A phenylalanine sits on a beta strand next to a glutamate, setting a large nonpolar ring beside a negative charge. It belongs to the target, a gamma-butyrobetaine hydroxylase-like N-terminal domain-containing protein from Caldilineaceae.

Target sequence: MTTNPGARPQEITINRAASVMRILWLDGHASEFPLRWLRANCPCATCREERRAATMAVADPLRLTATPPPSTEVMGAEFVGQYAIRLTWSDGHATGIFPFAALRACCPCSTCNPEGMPSLVID

The starting binder is a 124-residue nanobody: QVQLVESGGGLVQAGDSLTLSCAASGRTSVILTSGWFRQHPGKEREFVASINSGGGSTYYADSVKGRFTISRDDVKNMVYLQMNSLKPEDTAVYYCAAGNNISYYYSESRYNYWGQGTQVTVSS

Computed backbone of the complex, before any changes:
Amino acid sequence: MTTNPGARPQEITINRAASVMRILWLDGHASEFPLRWLRANCPCATCREERRAATMAVADPLRLTATPPPSTEVMGAEFVGQYAIRLTWSDGHATGIFPFAALRACCPCSTCNPEGMPSLVID
Amino acid sequence: QVQLVESGGGLVQAGDSLTLSCAASGRTSVILTSGWFRQHPGKEREFVASINSGGGSTYYADSVKGRFTISRDDVKNMVYLQMNSLKPEDTAVYYCAAGNNISYYYSESRYNYWGQGTQVTVSS
Repeated sequence: MTTNPGARPQEITINRAASVMRILWLDGHASEFPLRWLRANCPCATCREERRAATMAVADPLRLTATPPPSTEVMGAEFVGQYAIRLTWSDGHATGIFPFAALRACCPCSTCNPEGMPSLVID
Repeated sequence: QVQLVESGGGLVQAGDSLTLSCAASGRTSVILTSGWFRQHPGKEREFVASINSGGGSTYYADSVKGRFTISRDDVKNMVYLQMNSLKPEDTAVYYCAAGNNISYYYSESRYNYWGQGTQVTVSS
């Protein structure tokens, strides 16, 4: 949607020791997204449905099913055109396409989001 | 850690083809990008080609576009550079490189692991 340099990446790095994906934007700003947040906010249809189902499970405590947390280890990354990045996780999950405009809007730095990271919204 | 070992270099004639191979070992799961650089005598290393993990997007220097092809085999942890229509100007030491980042821009500073290099000499 936006062509603003603040939402166009120059470089994307996975720092495994810090468990973050760092994006350096063309405007010089940098964003560091925790890998746990990225996995929890995967925008694919399956992950969105799982979050919706979890909300319904809270309404019935006897239906609570412990499922293992999804993997937060990134095994691959690929640009999707010039608008998004697709991540491949160690559990094989690779269906989430993260638009750069949406990621930039969620930048966790105190200037961009002083009240914390919002949920990832895909238009 | 990751170790990279190149092979396949040698002496060929102009117009010939040559395939370079790069074997990766160690913690290869940290690699997001693999690439080839080359260094002509007395010059800085220059970018040749790169390939991202996952979907395998490729990028090439203009001087080799259409003649060279980079590819990878994730099962064997191999990266290949197919070099066709070789010219004397392609004479260089070729280095395999790997990094934990992806970019639209080709900078050697983004590659964390390097091979020892393999000589390619193209005679006229």

Numbering runs sequentially along each chain, not by an antibody scheme, which makes that phenylalanine F79. Every structure here is computed, and every effect comes from comparing modelled interfaces, not from measurement. Each round applies its swaps to the baseline, the best design so far.

## Round 1

What follows from S103A+R110T, both in the binder's CDR3?

The pair is predicted to be deleterious. It removes a hydroxyl at 103 and a positive charge at 110, but neither design can be placed reliably on the target, so contacts offer no explanation.

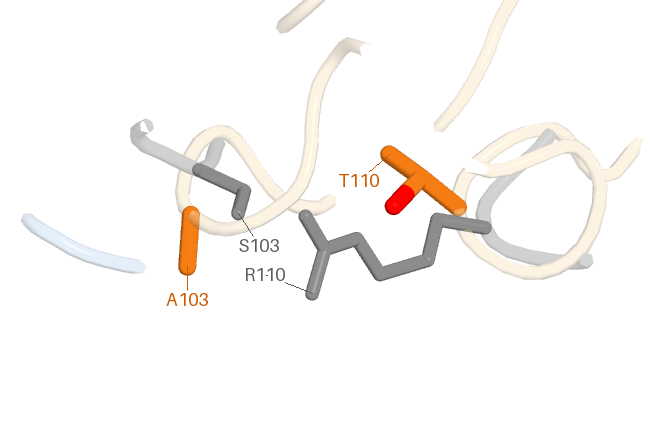
S103A+R110T, with the old binder laid onto the new pose, old side chains gray and new ones orange; target residues, blue in the close-ups, are too distant to draw here. In every panel, a dashed line is a polar contact in that particular model; only those that persist from model to model count as bonds in the text.

## Round 2

How does the binder fare with N100Y in CDR3?

It is expected to be a weaker binder. A small amide gives way to a bulky ring, but the binding position is uncertain before and after, and the cause is unknown.

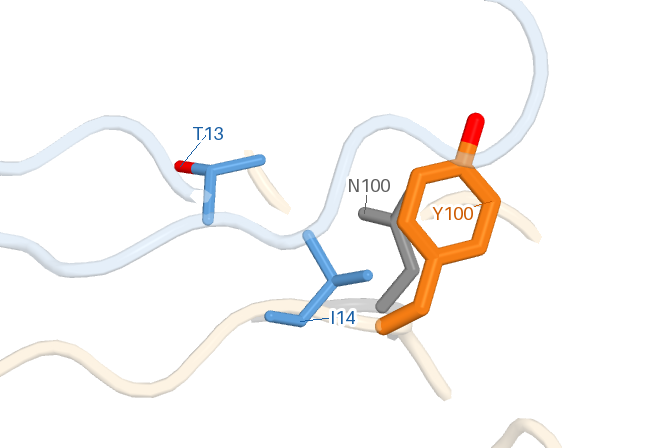
N100Y with target T13 and I14.

## Round 3

What about V30I+S103G, in CDR1 and CDR3?

The predicted effect is deleterious. Isoleucine adds a little bulk and glycine loosens the backbone, though without a dependable pose neither can be blamed.

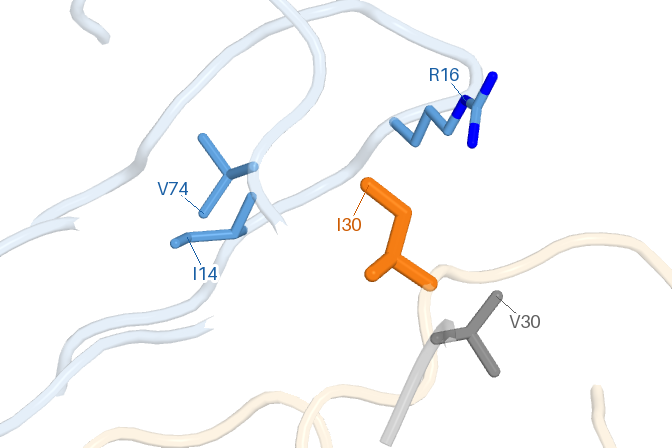
V30I with target I14, R16 and V74.

## Round 4

What comes of enlarging side chains in CDR2 and CDR3 with S53F+Y105W?

A weaker binder is expected. The added aromatic surface yields no settled pose to interpret, and the starting design remains the baseline.

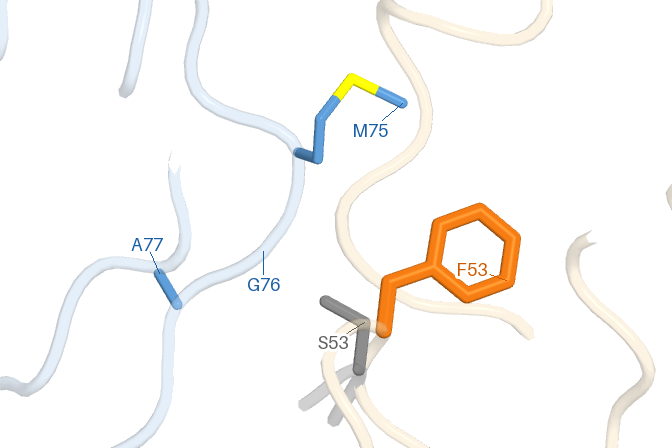
S53F with target M75, G76 and A77.

## Round 5

What does Y59D, a ring exchanged for an acid in CDR2, do?

It is predicted to be beneficial and becomes the baseline. The nanobody now takes up a defined position on the target. Yet binder D59 makes no consistent contact there, so its interactions do not explain the gain.

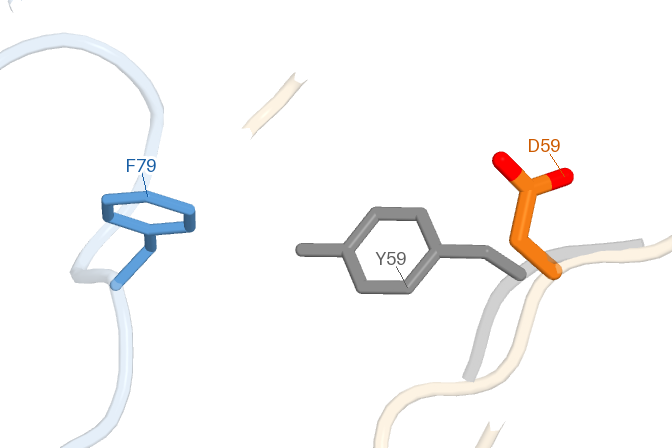
Y59D with target F79.

## Round 6

How does CDR3 respond to Y104R?

The swap is predicted to be deleterious and is dropped. Binder Y104 rests against target P9, F79 and Q82 and hydrogen-bonds to the backbone of G81. With arginine, the pose becomes uncertain. Arginine can also donate hydrogen bonds, but a flexible, charged chain is probably a poor substitute for a flat ring beside proline and phenylalanine.

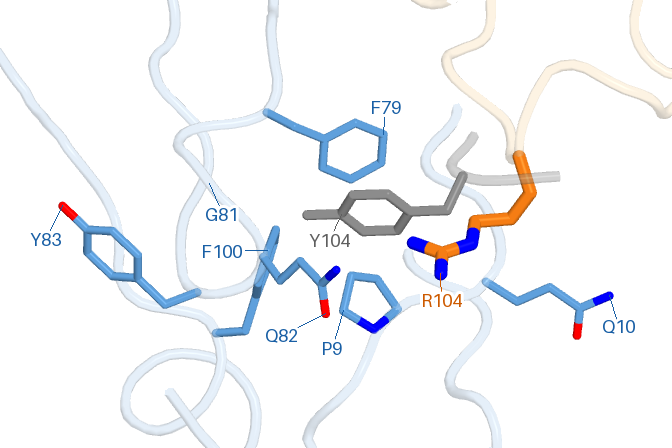
Y104R with target residues including P9, F79, G81 and Q82.

## Round 7

What is the effect of T28D+S57N, in CDR1 and CDR2?

The variant is expected to be a stronger binder, and both swaps are kept. Neither old residue engages the target consistently. Now binder D28 grazes target R16, while binder N57 hydrogen-bonds to the backbone of target F79, perhaps because its amide reaches farther than serine's hydroxyl. Binder Y105 also comes to lie against target L26. The share of each swap cannot be separated.

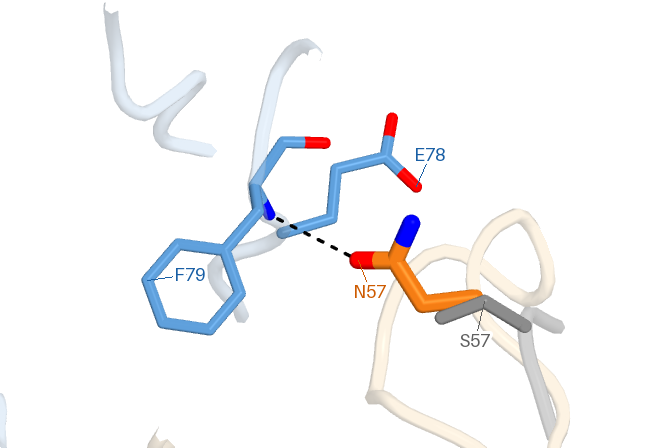
S57N with target E78 and F79.

## Round 8

What happens when G56R adds a positive charge to CDR2?

The swap is predicted to be neutral, so the baseline stands. The backbone of binder G56 hydrogen-bonds to target E78. Arginine instead lies along E78, with its charge near the similarly positive target R86. The new packing may be offset by that repulsion and the lost bond.

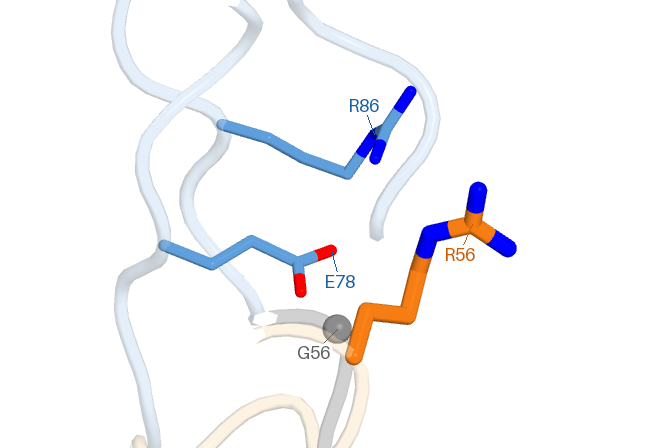
G56R with target E78 and R86.

## Round 9

How does N101S+Y106F, within CDR3, turn out?

It is predicted to be beneficial, and the pair carries forward. Binder N101 sits against target E11 and T13. Serine preserves those contacts and adds a hydrogen bond to E11, a natural pairing of hydroxyl and carboxylate. Position 106 has no lasting target contact with either ring. The new bond is a plausible cause, though N101S is not tested alone.

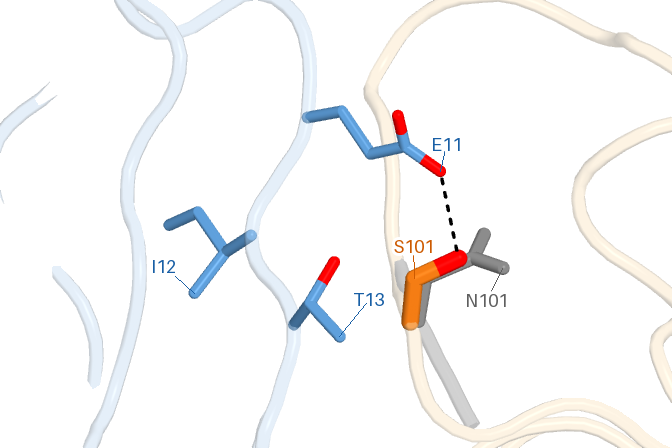
N101S with target E11, I12 and T13.

## Round 10

What results from moving a side-chain branch in CDR1 with I31L?

The prediction is neutral, and isoleucine stays. Binder I31 only brushes target M75, and leucine holds no regular contact, which suggests that this touch contributes little.

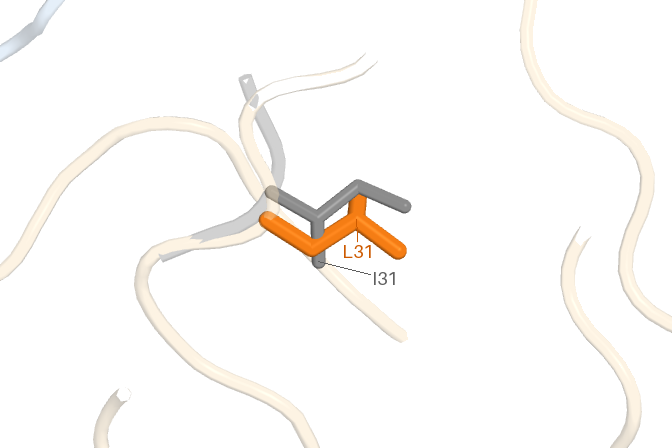
I31L, with no target residue near enough to draw.

## Round 11

What does G56R+D59Y do in CDR2?

A stronger binder is expected, and it becomes the baseline. Going into this round, neither binder G56 nor D59 engages the target steadily. R56 now forms a salt bridge with target E78, although target R86 is still close. The restored Y59 lightly touches target F79, and binder N57 gains packing against that same residue.

Arginine alone is predicted to be neutral in round 8, where it displaces a backbone bond and forms no salt bridge, so its value appears to depend on context. Both position 59 and CDR3 differ here, and neither swap can take sole credit. Evidently, a defined pose does not require aspartate at 59.

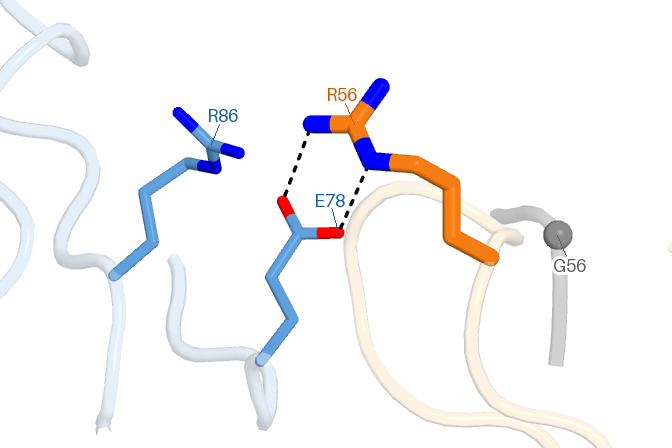
G56R with target E78 and R86.

## Round 12

Where does Y59R+I102S, in CDR2 and CDR3, lead?

It is predicted to be strongly deleterious and is discarded. Binder I102 pairs its backbone with that of target I12 and nestles its side chain among target A77, E78, F79 and I85, whereas binder Y59 merely skims F79. The variant has no reliable pose. Small, polar serine probably cannot cover this largely nonpolar patch, though the new arginine may contribute too.

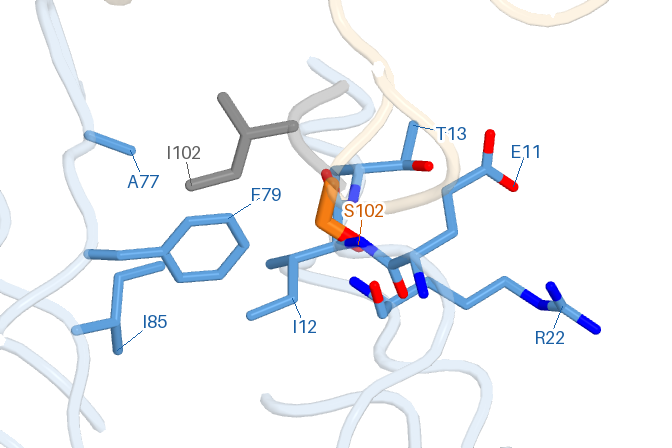
I102S, with the variant laid onto the earlier pose, among target residues including I12, A77, F79 and I85.

## Round 13

What should be expected of S29F+Y104K, in CDR1 and CDR3?

The variant is expected to be a much weaker binder, and the baseline holds. Binder S29 has only a glancing contact with target R16, while binder Y104 leans on target F79 and Q82 and hydrogen-bonds to the G81 backbone. After the swaps, the nanobody cannot be placed with confidence. Together with round 6, this suggests that a positive chain cannot replace the tyrosine, although S29F may share the blame.

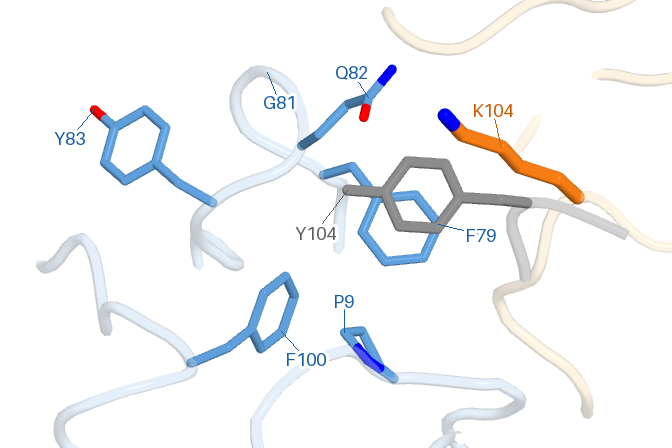
Y104K with target residues including P9, F79, G81 and Q82.

## Round 14

What does removing a methyl group from CDR1 with T33S do?

The swap is predicted to be beneficial and is kept. Neither threonine nor serine maintains contact with the target, and binder R110 even loses its packing against target E11. The contacts do not account for the improvement.

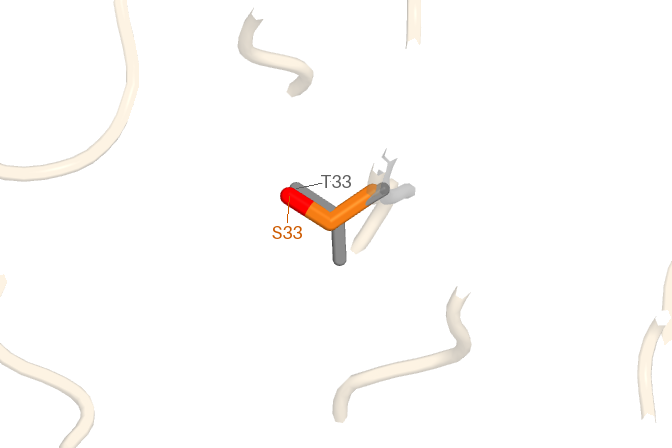
T33S, with no target residue near enough to draw.

## Round 15

How does G54P+I102Y, in CDR2 and CDR3, compare with the baseline?

It is predicted to be strongly deleterious and is not kept. Binder G54 just reaches target E78, and binder I102 holds its backbone bond to target I12 and its place among A77, E78, F79 and I85. No trustworthy pose survives the swaps. Tyrosine may be too large where serine is too small, but proline could also distort CDR2, and neither replacement of I102 is tested alone.

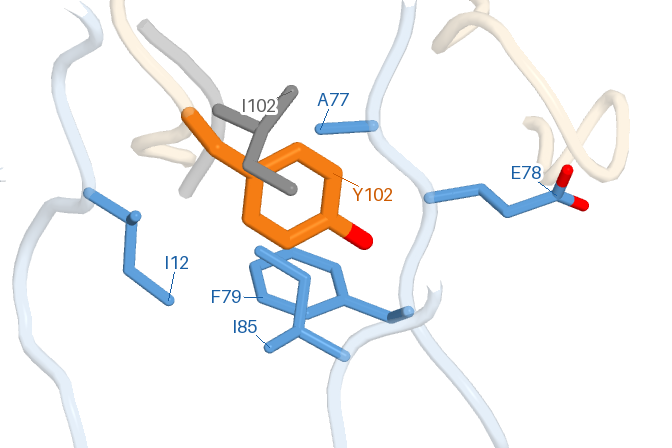
I102Y, with the variant laid onto the earlier pose, among target I12, A77, E78, F79 and I85.

## The resulting design

The best design is the baseline set in round 14, which differs from the start by T28D+T33S+G56R+S57N+N101S+Y106F. It is expected to be a far stronger binder than the starting nanobody, and its interface is modelled with confidence.

Final sequence: QVQLVESGGGLVQAGDSLTLSCAASGRDSVILSSGWFRQHPGKEREFVASINSGGRNTYYADSVKGRFTISRDDVKNMVYLQMNSLKPEDTAVYYCAAGNSISYYFSESRYNYWGQGTQVTVSS

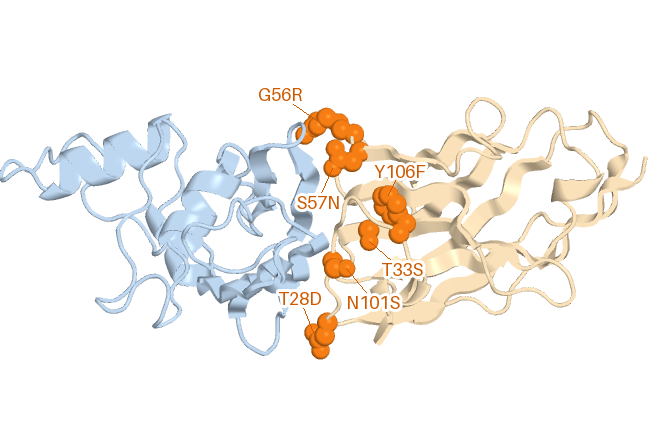
The whole final complex, with the target pale blue, the binder pale orange and side chains that differ from the start as orange spheres.

## What this target wants

The predictions favor a binder that hydrogen-bonds to the target's backbone and covers the nonpolar surface around F79. CDR3 does much of this. Binder N100 and I102 pair backbone to backbone with target I14 and I12, and binder S103 bonds to the backbone of target Q10. The favored side chains are a small hydroxyl at 101 for target E11, a branched hydrophobe at 102, and a tyrosine at 104 that offers a ring to target F79 and a hydrogen bond to G81. Binder Y105 adds aromatic cover over target Q10 and L26.

In CDR2, the predictions favor polar partners: S53 and N57 for the backbone of target A77 and F79, and R56 where it can form a salt bridge with target E78 despite the nearby R86. CDR1 supplies aliphatic contacts, with V30 against target I14 and R16, and L32 against I14, G76 and A77.

The predictions argue against a positive chain at binder position 104 and, on the evidence of paired swaps only, against serine or tyrosine at 102. Larger aromatics at 100, or at 53 and 105 together, are also disfavored, though they are tried only before the binder has a defined pose.